How does an antibody grip a greasy patch bordered by charges? This site on a UspA domain protein from Halalkalicoccus poses that problem: a helix displays phenylalanines among acidic and basic side chains, with strands and loops alongside. A binder has to cover the rings while accommodating their polar neighbours.

Target sequence: MQILVPIDGSGSSFDALRFGVEFARGFDADLAVVHFAAERTEATDDLFERARGEIRDGGLEADPELIETDVVTESGAARKVGERIVSLARERGYDHVVMGRATSGRLERFVVGSASEAVVEESDLPVTLIP

Starting antibody Fv: VH: QVQLQESGPGLVAPSQSLSITCTVSGFSLTDYFVNWVRQPPGKGLEWLGMILFEGFTLYNSALKSRLSISKDNSKSQVFLKMNSLHTDDTARYYCARQLGRKGFYWGQGTTVTVSS VL: DIVLTQSPASLSASVGETVTITCRASGNIKGYLAWYQQKQGKSPQLLVYYASNLADGVPSRFSGSGSGTQYSLKINSLQPDDFGSYYCQHLFFTTTFGGGTKLEIK

The predicted pose of the binder on its target:
Amino acid sequence: MQILVPIDGSGSSFDALRFGVEFARGFDADLAVVHFAAERTEATDDLFERARGEIRDGGLEADPELIETDVVTESGAARKVGERIVSLARERGYDHVVMGRATSGRLERFVVGSASEAVVEESDLPVTLIP
Amino acid sequence: QVQLQESGPGLVAPSQSLSITCTVSGFSLTDYFVNWVRQPPGKGLEWLGMILFEGFTLYNSALKSRLSISKDNSKSQVFLKMNSLHTDDTARYYCARQLGRKGFYWGQGTTVTVSS
Amino acid sequence: DIVLTQSPASLSASVGETVTITCRASGNIKGYLAWYQQKQGKSPQLLVYYASNLADGVPSRFSGSGSGTQYSLKINSLQPDDFGSYYCQHLFFTTTFGGGTKLEIK
């Protein structure tokens, strides 16, 4: 059993990560943590250091992975990231997606939380949304 | 020895709320998920919801608007609350410790009758 | 949501017979299926997990099998203690149960 948790640095994505860590421990499942960005930056490294802290504190071992993609810079990025999450889960055989929900309207750069509606629309993939 | 024991009101009037306490021993609520399940008389099992280590909850989508699950780790207690009761909510209510992906280890259950 | 359909709903059999109970899922559940026995007035008890693994203390006359959407519980050489109700469960994030099979003495 493999659980996918996309993250973007938002509080809701880190709530989803904490939930996903507990879920993976409680179900004795593997955890995969991913971030979508056009390139690796110092912000990516900081994000991954925070994520590793949460994973370790939850009693698991997993390294966050960067998925490099230009869709994050394009018009309609949230929907395209959602589609990429679904295609990634199909390609790698992830059994369930745990992701943060978009908060109302004010946060820039939180693509994963905004992508949640597109992921739910791809109805053949089990998804849990964390508020 | 692992035990889960449910304690509820027995008889409740329609439209009121149900509160059931699951008291656990032999394990820590920070190490195991707890699930709630009910069984109407002569009928099958219906999953109600679950609570994770740090208090995250999931609910049966058909019942979510009426359910609340919470816990007190220091008292080794898990709580089920159900609002707006109907006579169809008459059932034996169980709490259960999750055994990873294997299944559940069940309490004895407590019977709740919803009748005027 | 996954729906589990158990067959038959009830079954009469004699001591010493072999019986098979089935559980069909509405979608592929990848073997994440458990079987429970529930005796009259008692709590369910785990018999089989991951479709085919016997829980501790369960007699070897019980066996589970299946994959994808089709699963079975087989009970060889029925004993008096085997009569009761049987439920399948899909445990994957959330939980769903089959409708149950009541096994009665003939």
């Amino acid at each position: 059993m493999q659980i996918l948790v996309p993250i973007d640095g938002s509080g809701s994505s880190f709530d989803a990560l904490r939930f996903g860590v507990e879920f993976a421990r409680g179900f004795d499942a593997d955890l995969a943590v991913v971030h979508f960005a056009a390139e690796r930056t110092e912000a990516t490294d900081d994000l991954f250091e925070r994520a590793r802290g949460e994973i370790r504190d939850g009693g698991l071992e997993a390294d966050p992975e960067l998925i490099e993609t230009d869709v994050v810079t394009e018009s309609g990025a949230a929907r395209k990231v959602g589609e990429r999450i679904v295609s990634l889960a199909r390609e790698r055989g992830y059994d369930h997606v745990v992701m943060g929900r978009a908060t109302s309207g004010r946060l820039e750069r939180f693509v994963v939380g905004s992508a949640s509606e597109a992921v739910v629309e791809e109805s053949d993939l089990p998804v849990t949304l964390i508020p | 020895q692992v035990q889960l024991q449910e304690s509820g009101p027995g008889l409740v009037a329609p439209s009121q709320s149900l509160s059931i306490t699951c008291t656990v021993s032999g394990f820590s609520l920070t190490d195991y998920f707890v699930n709630w399940v009910r069984q109407p008389p002569g009928k099958g099992l219906e999953w109600l919801g679950m609570i994770l280590f740090e208090g995250f909850t999931l609910y049966n989508s058909a019942l979510k608007s009426r359910l609340s699950i919470s816990k007190d780790n220091s008292k080794s207690q898990v709580f089920l609350k159900m609002n707006s009761l109907h006579t169809d909510d008459t059932a034996r209510y169980y709490c259960a410790r999750q055994l990873g992906r294997k299944g559940f280890y069940w309490g004895q259950g407590t019977t709740v009758t919803v009748s005027s | 949501d996954i729906v589990l359909t158990q067959s038959p709903a009830s079954l009469s059999a004699s001591v010493g017979e072999t019986v098979t109970i089935t559980c069909r899922a509405s979608g592929n559940i990848k073997g994440y299926l458990a079987w429970y026995q529930q005796k009259q007035g008692k709590s369910p008890q785990l018999l089989v997990y991951y479709a085919s693994n016997l829980a501790d203390g369960v007699p070897s006359r019980f066996s589970g099998s299946g994959s994808g959407t089709q699963y079975s519980l087989k009970i060889n050489s029925l004993q008096p203690d085997d009569f009761g109700s049987y439920y399948c469960q899909h445990l994957f994030f959330t939980t769903t149960f089959g409708g149950g099979t009541k096994l009665e003495i003939k």

All structures and binding changes here come from computer prediction, and none from laboratory measurement. Numbering runs sequentially along each chain rather than by an antibody scheme. Antibody residues are marked VH or VL, and unmarked residues belong to the target. Each round is compared with the current lead, initially the starting Fv.

## Round 1: VH Leu52Tyr

The antibody with VH Leu52Tyr should bind far less avidly than the current lead. This CDR-H2 leucine rests against the target's Phe19 and Glu22. The variant has no reliable modelled position on the target, so crowding by the larger ring is only a guess.

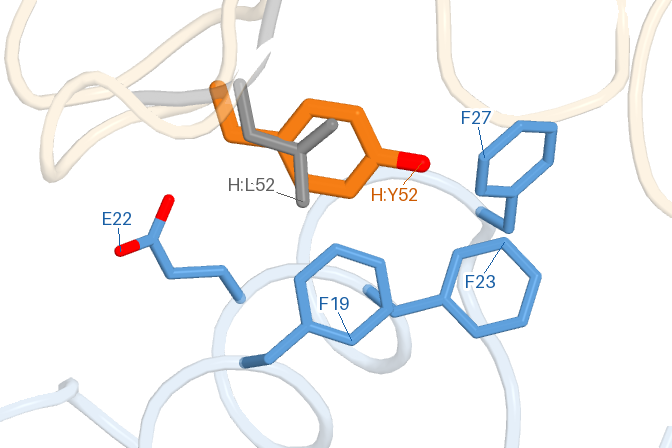
VH Leu52Tyr, with the old side chain gray, the new one orange, and target Phe19, Glu22, Phe23 and Phe27 blue. In every panel, a dashed line is a polar contact in that particular model; the discussion ignores those that don't recur across predictions.

## Round 2: VH Leu52Ile

With VH Leu52Ile, the predicted hold on the target loosens sharply, and no dependable complex emerges. Isoleucine matches leucine in size and greasiness but branches nearer the backbone, which suggests that shape matters here.

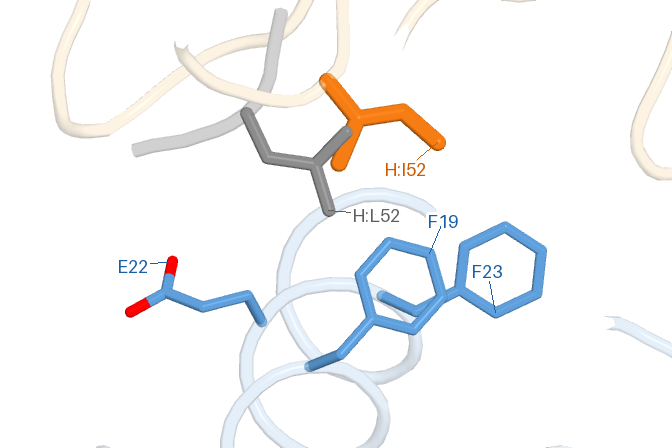
VH Leu52Ile beside target Phe19, Glu22 and Phe23.

## Round 3: VH Gln98Leu

With VH Gln98Leu, computed binding comes out about equal to the current lead's. Both side chains lie against Phe27 from CDR-H3, so the amide seems dispensable. An added contact between VH Met50 and Phe23 brings no evident benefit, and glutamine stays.

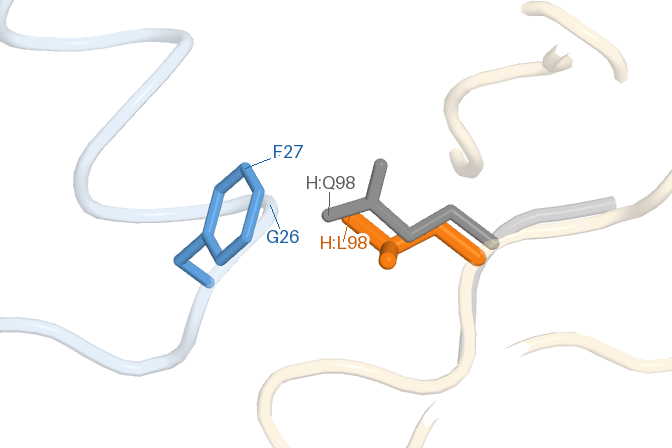
VH Gln98Leu beside target Gly26 and Phe27.

## Round 4: VL Phe93Ile

VL Phe93Ile leaves the antibody a stronger predicted binder. The CDR-L3 phenylalanine touches Phe19, Phe23, His96, Val98 and Thr128; isoleucine keeps Phe23 and His96 and adds Pro126. Elsewhere, VL Tyr32 leaves Met1, VL Phe92 leaves His96, and VH Glu54 no longer holds its negative charge near that of Glu22.

A smaller side chain may let the interface settle with less repulsion, even as contacts disappear. This variant becomes the current lead.

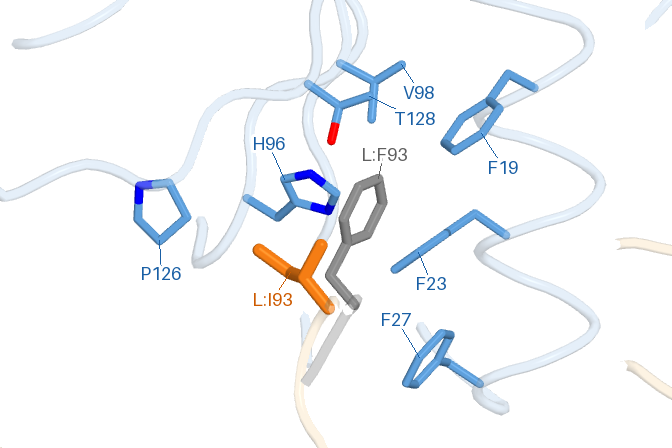
VL Phe93Ile among target Phe19, Phe23, His96, Val98, Pro126 and Thr128.

## Round 5: VH Arg101Lys

In the model, the VH Arg101Lys variant engages the target about as strongly as the current lead does. Both CDR-H3 residues touch Met1 and Phe27 and hydrogen-bond to the backbone of Phe27 and Asp28, although VL Phe92 loses Pro126 in the variant. Either long, positively charged donor appears to serve, and arginine is retained.

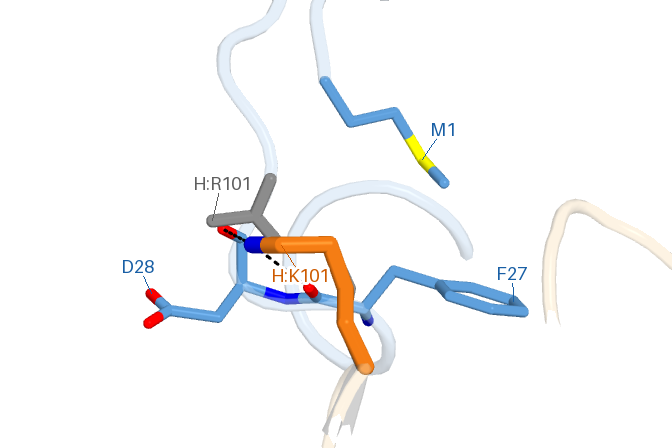
VH Arg101Lys beside target Met1, Phe27 and Asp28.

## Round 6: VH Phe56Ile and VL Lys30Tyr

The antibody with VH Phe56Ile and VL Lys30Tyr is expected to bind far less avidly. In the current lead, the CDR-H2 ring covers Arg18, Phe19 and Glu22, while the CDR-L1 lysine forms a salt bridge with Asp95. The variant cannot be placed reliably, and losing the ring, the charge or both could be responsible.

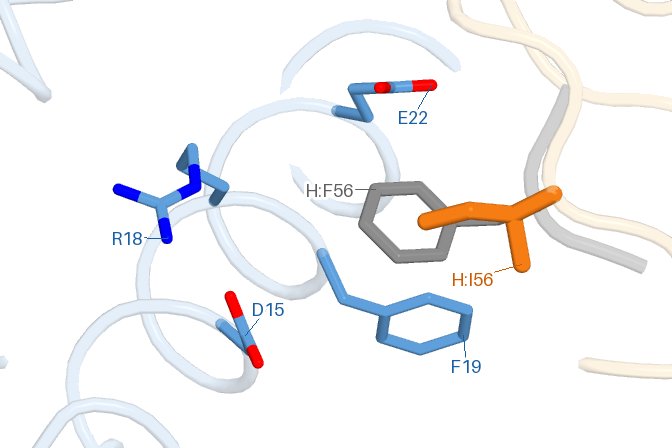
VH Phe56Ile beside target Asp15, Arg18, Phe19 and Glu22.

## Round 7: VH Phe33Tyr

With VH Phe33Tyr, the modelled hold loosens greatly. The original CDR-H1 ring lies along the helix over Glu22, Phe23, Gly26 and Phe27. Glycine allows a close approach, perhaps leaving little room for an added hydroxyl, but the variant's structure is too uncertain to tell.

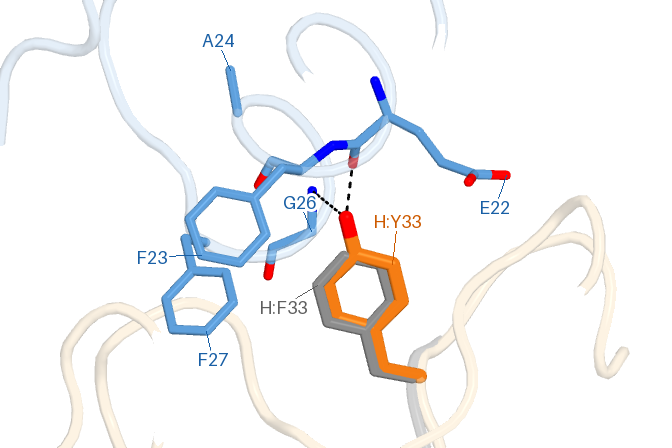
VH Phe33Tyr against target Glu22, Phe23, Gly26 and Phe27.

## Round 8: VH Phe33Tyr and VL Phe92His

With VH Phe33Tyr and VL Phe92His, predicted binding comes out far weaker than the current lead's, with no trustworthy complex. Histidine makes a CDR-L3 position that touches Met1, Asp95 and Pro126 more polar. Since the tyrosine alone is already very costly, histidine's own effect remains unknown.

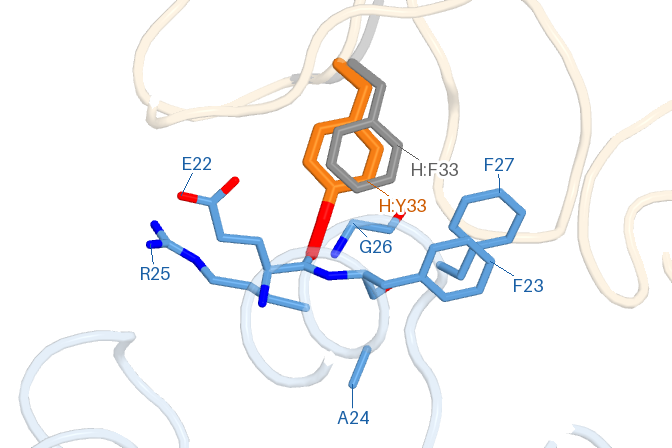
VH Phe33Tyr beside the target stretch from Glu22 to Phe27.

## Round 9: VH Phe53Arg

VH Phe53Arg makes for a much weaker binder in the prediction. This CDR-H2 phenylalanine leans on Glu22 and Arg25, with a backbone hydrogen bond to Glu22. Arginine trades that bond for a salt bridge to Glu22 but brings positive charge near Arg25. Among other shifts, VH Glu54 approaches Glu22's charge again. These repulsions may outweigh the new bridge.

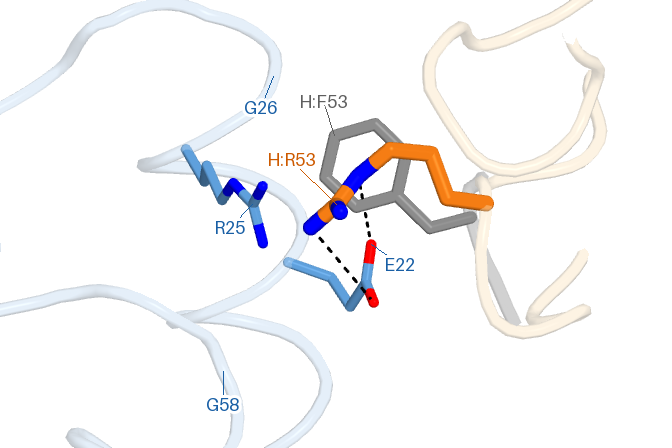
VH Phe53Arg beside target Glu22, Arg25 and Gly26.

## Round 10: VH Phe33Tyr and VH Gly100Leu

The variant with VH Phe33Tyr and VH Gly100Leu is predicted to engage less strongly than the current lead. The antibody shifts: tyrosine hydrogen-bonds to Glu22 but gives up Phe23, Gly26 and Phe27, and VH Phe53 loses its backbone bond. The CDR-H3 leucine, like the glycine, only grazes the target.

The setback is smaller than with tyrosine alone, so leucine may help the antibody adopt this alternative position.

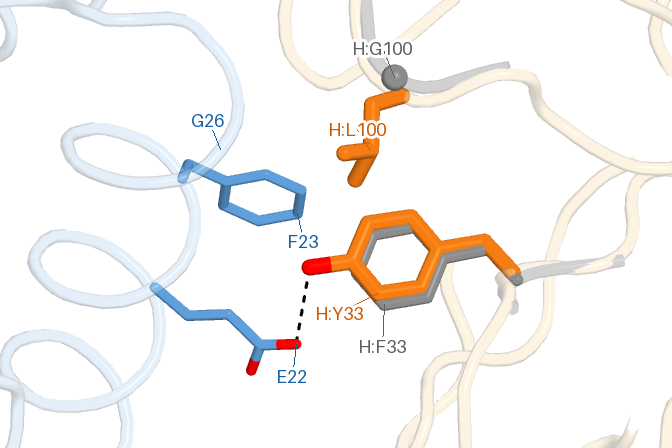
VH Phe33Tyr and VH Gly100Leu near target Glu22, Phe23 and Gly26, with the old binder laid onto the new pose.

## Round 11: VL Leu91Ser and VL Ile93Pro

The antibody with VL Leu91Ser and VL Ile93Pro is expected to bind more avidly than the current lead. Serine largely gives up leucine's contact with Phe27, while proline keeps isoleucine's partners, Phe23, His96 and Pro126. VH Leu52 and VH Leu58 now reach Phe23, VL Tyr32 regains Met1, and VL Phe92 loses Pro126.

Proline restricts the backbone and serine removes bulk, which may seat CDR-L3 better. Neither can be credited separately, and both pass into the current lead.

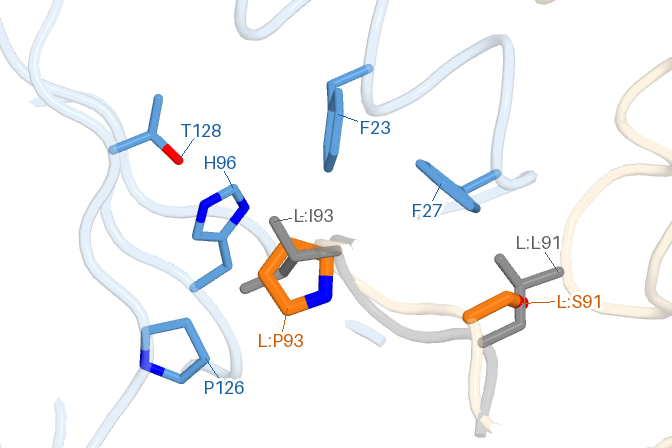
VL Leu91Ser and VL Ile93Pro beside target Phe23, Phe27, His96 and Pro126.

## Round 12: VH Leu58Phe

With VH Leu58Phe, the computed grip slackens greatly. Both CDR-H2 side chains meet Phe19 and Phe23, but nearby VH Phe56 loses Arg18. The larger ring may nudge its neighbour, though the contacts hardly explain so large a drop.

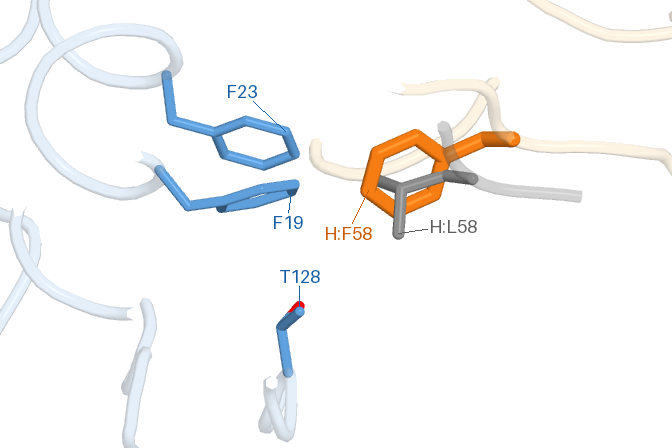
VH Leu58Phe beside target Phe19, Phe23 and Thr128.

## Round 13: VH Leu58Lys

With VH Leu58Lys, modelled binding comes out weaker than the current lead's. Lysine preserves the contacts with Phe19 and Phe23 and adds a hydrogen bond to Thr128. That bond probably fails to repay the cost of drawing a charge out of water.

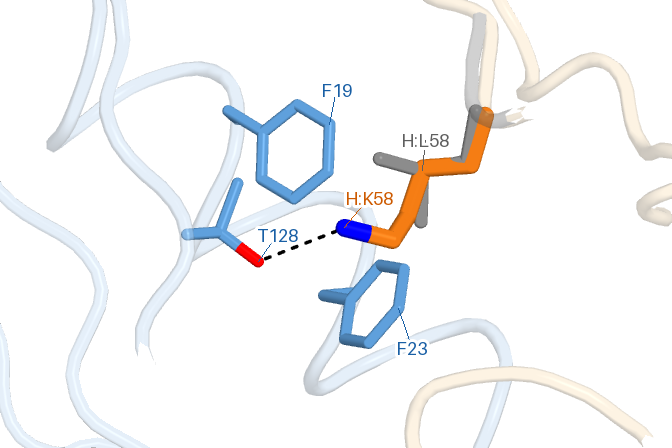
VH Leu58Lys beside target Phe19, Phe23 and Thr128.

## Round 14: VH Phe33Arg

VH Phe33Arg leaves a far weaker predicted binder, with no credible bound arrangement. A flexible, charged chain presumably cannot replace the flat ring over Phe23, Gly26 and Phe27, even with Glu22 nearby as a possible partner.

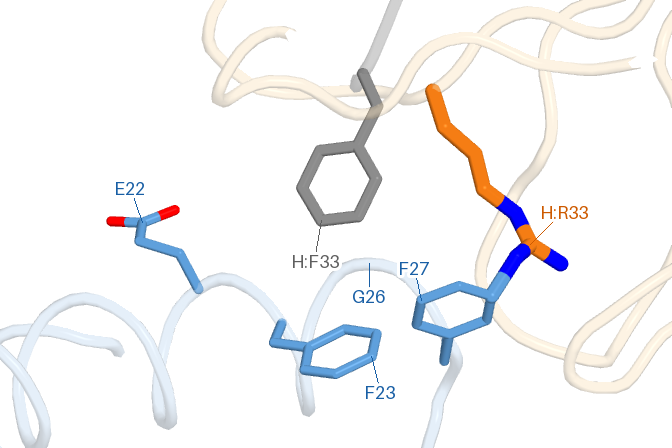
VH Phe33Arg against target Glu22, Phe23, Gly26 and Phe27.

## Round 15: VH Leu52Tyr and VL Phe92Lys

The variant with VH Leu52Tyr and VL Phe92Lys is computed to engage far less strongly than the current lead, and its placement is uncertain. In the lead, VH Leu52 meets Phe19, Glu22 and Phe23, while VL Phe92 nestles among Met1, Ile3, Phe23, Phe27 and His96. Lysine looks ill suited to that mostly nonpolar pocket, but the tyrosine, costly in round 1, could explain the result alone.

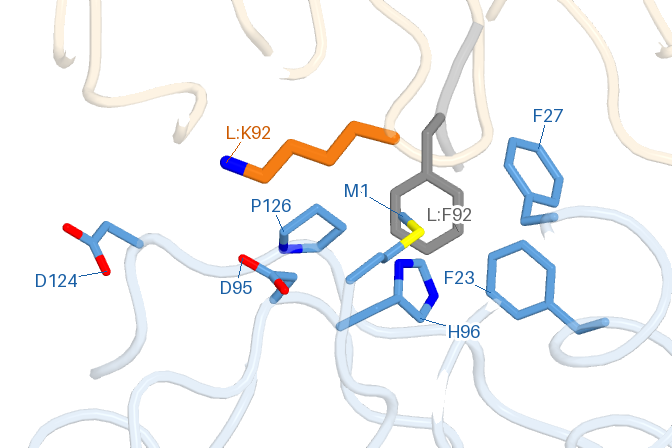
VL Phe92Lys among target Met1, Phe23, Phe27, Asp95 and His96.

## Round 16: VH Asp31Asn and VH Leu52Asn

The antibody with VH Asp31Asn and VH Leu52Asn is predicted to bind much less avidly. The first mutation neutralizes a CDR-H1 residue that only brushes Arg25; the second puts a polar amide where leucine meets Phe19 and Phe23. The latter seems the likelier cause, but neither is tested alone and the complex is unreliable.

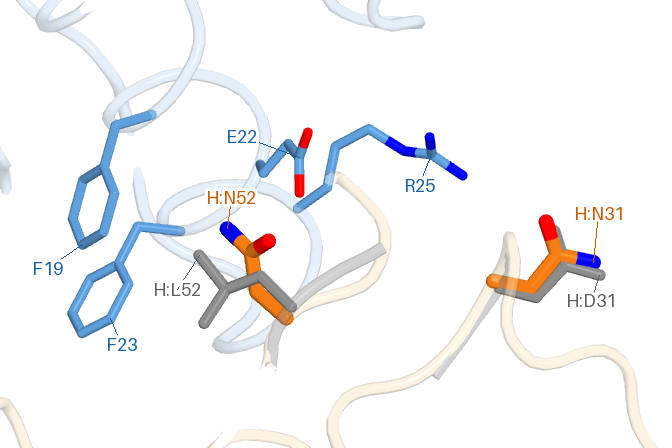
VH Asp31Asn and VH Leu52Asn near target Phe19, Glu22, Phe23 and Arg25, with the variant laid onto the earlier design's pose.

## Round 17: VH Phe53Arg

With VH Phe53Arg, now on the round 11 lead, the predicted hold again loosens sharply. Arginine bridges to Glu22, but the backbone bond and the packing against Arg25 are lost, and the two positive charges sit close. As in round 9, pairing with one charge seems unhelpful when its neighbour repels.

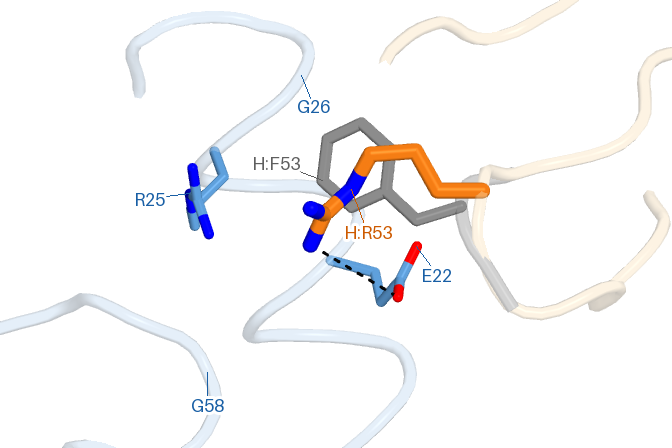
VH Phe53Arg near target Glu22, Arg25 and Gly26.

## What this target wants

The best design is the round 11 lead, which differs from the start by VL Leu91Ser and VL Phe93Pro. It is predicted to bind far better than the starting Fv, through a confidently modelled interface.

Final sequence: VH: QVQLQESGPGLVAPSQSLSITCTVSGFSLTDYFVNWVRQPPGKGLEWLGMILFEGFTLYNSALKSRLSISKDNSKSQVFLKMNSLHTDDTARYYCARQLGRKGFYWGQGTTVTVSS VL: DIVLTQSPASLSASVGETVTITCRASGNIKGYLAWYQQKQGKSPQLLVYYASNLADGVPSRFSGSGSGTQYSLKINSLQPDDFGSYYCQHSFPTTTFGGGTKLEIK

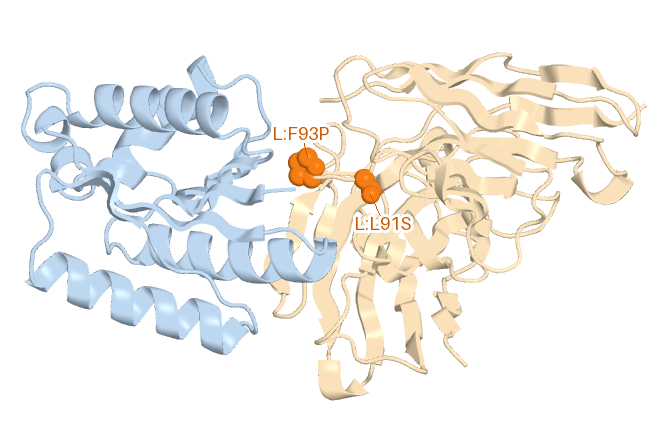
The final complex, with the target pale blue, the antibody pale orange and the side chains that differ from the start as orange spheres.

The predictions favor closely fitted nonpolar cover for the target's Phe19, Phe23 and Phe27: phenylalanine at VH 33 and leucines at VH 52 and VH 58. They also prefer phenylalanine to arginine at VH 53, beside Glu22 and Arg25. VH Phe56, VL Phe92 and the VL Lys30 salt bridge extend the interface, although no mutation isolates their contributions.

In CDR-L3, the models favor less bulk around VL Phe92, with serine at VL 91 and proline at VL 93 the best combination tried. CDR-H3 allows some choice, accepting glutamine or leucine at VH 98 and arginine or lysine at VH 101. The predictions argue against enlarging or reshaping the central leucines, adding polar groups over the aromatic patch, and giving up a well-fitted hydrophobic side chain for a single hydrogen bond or salt bridge.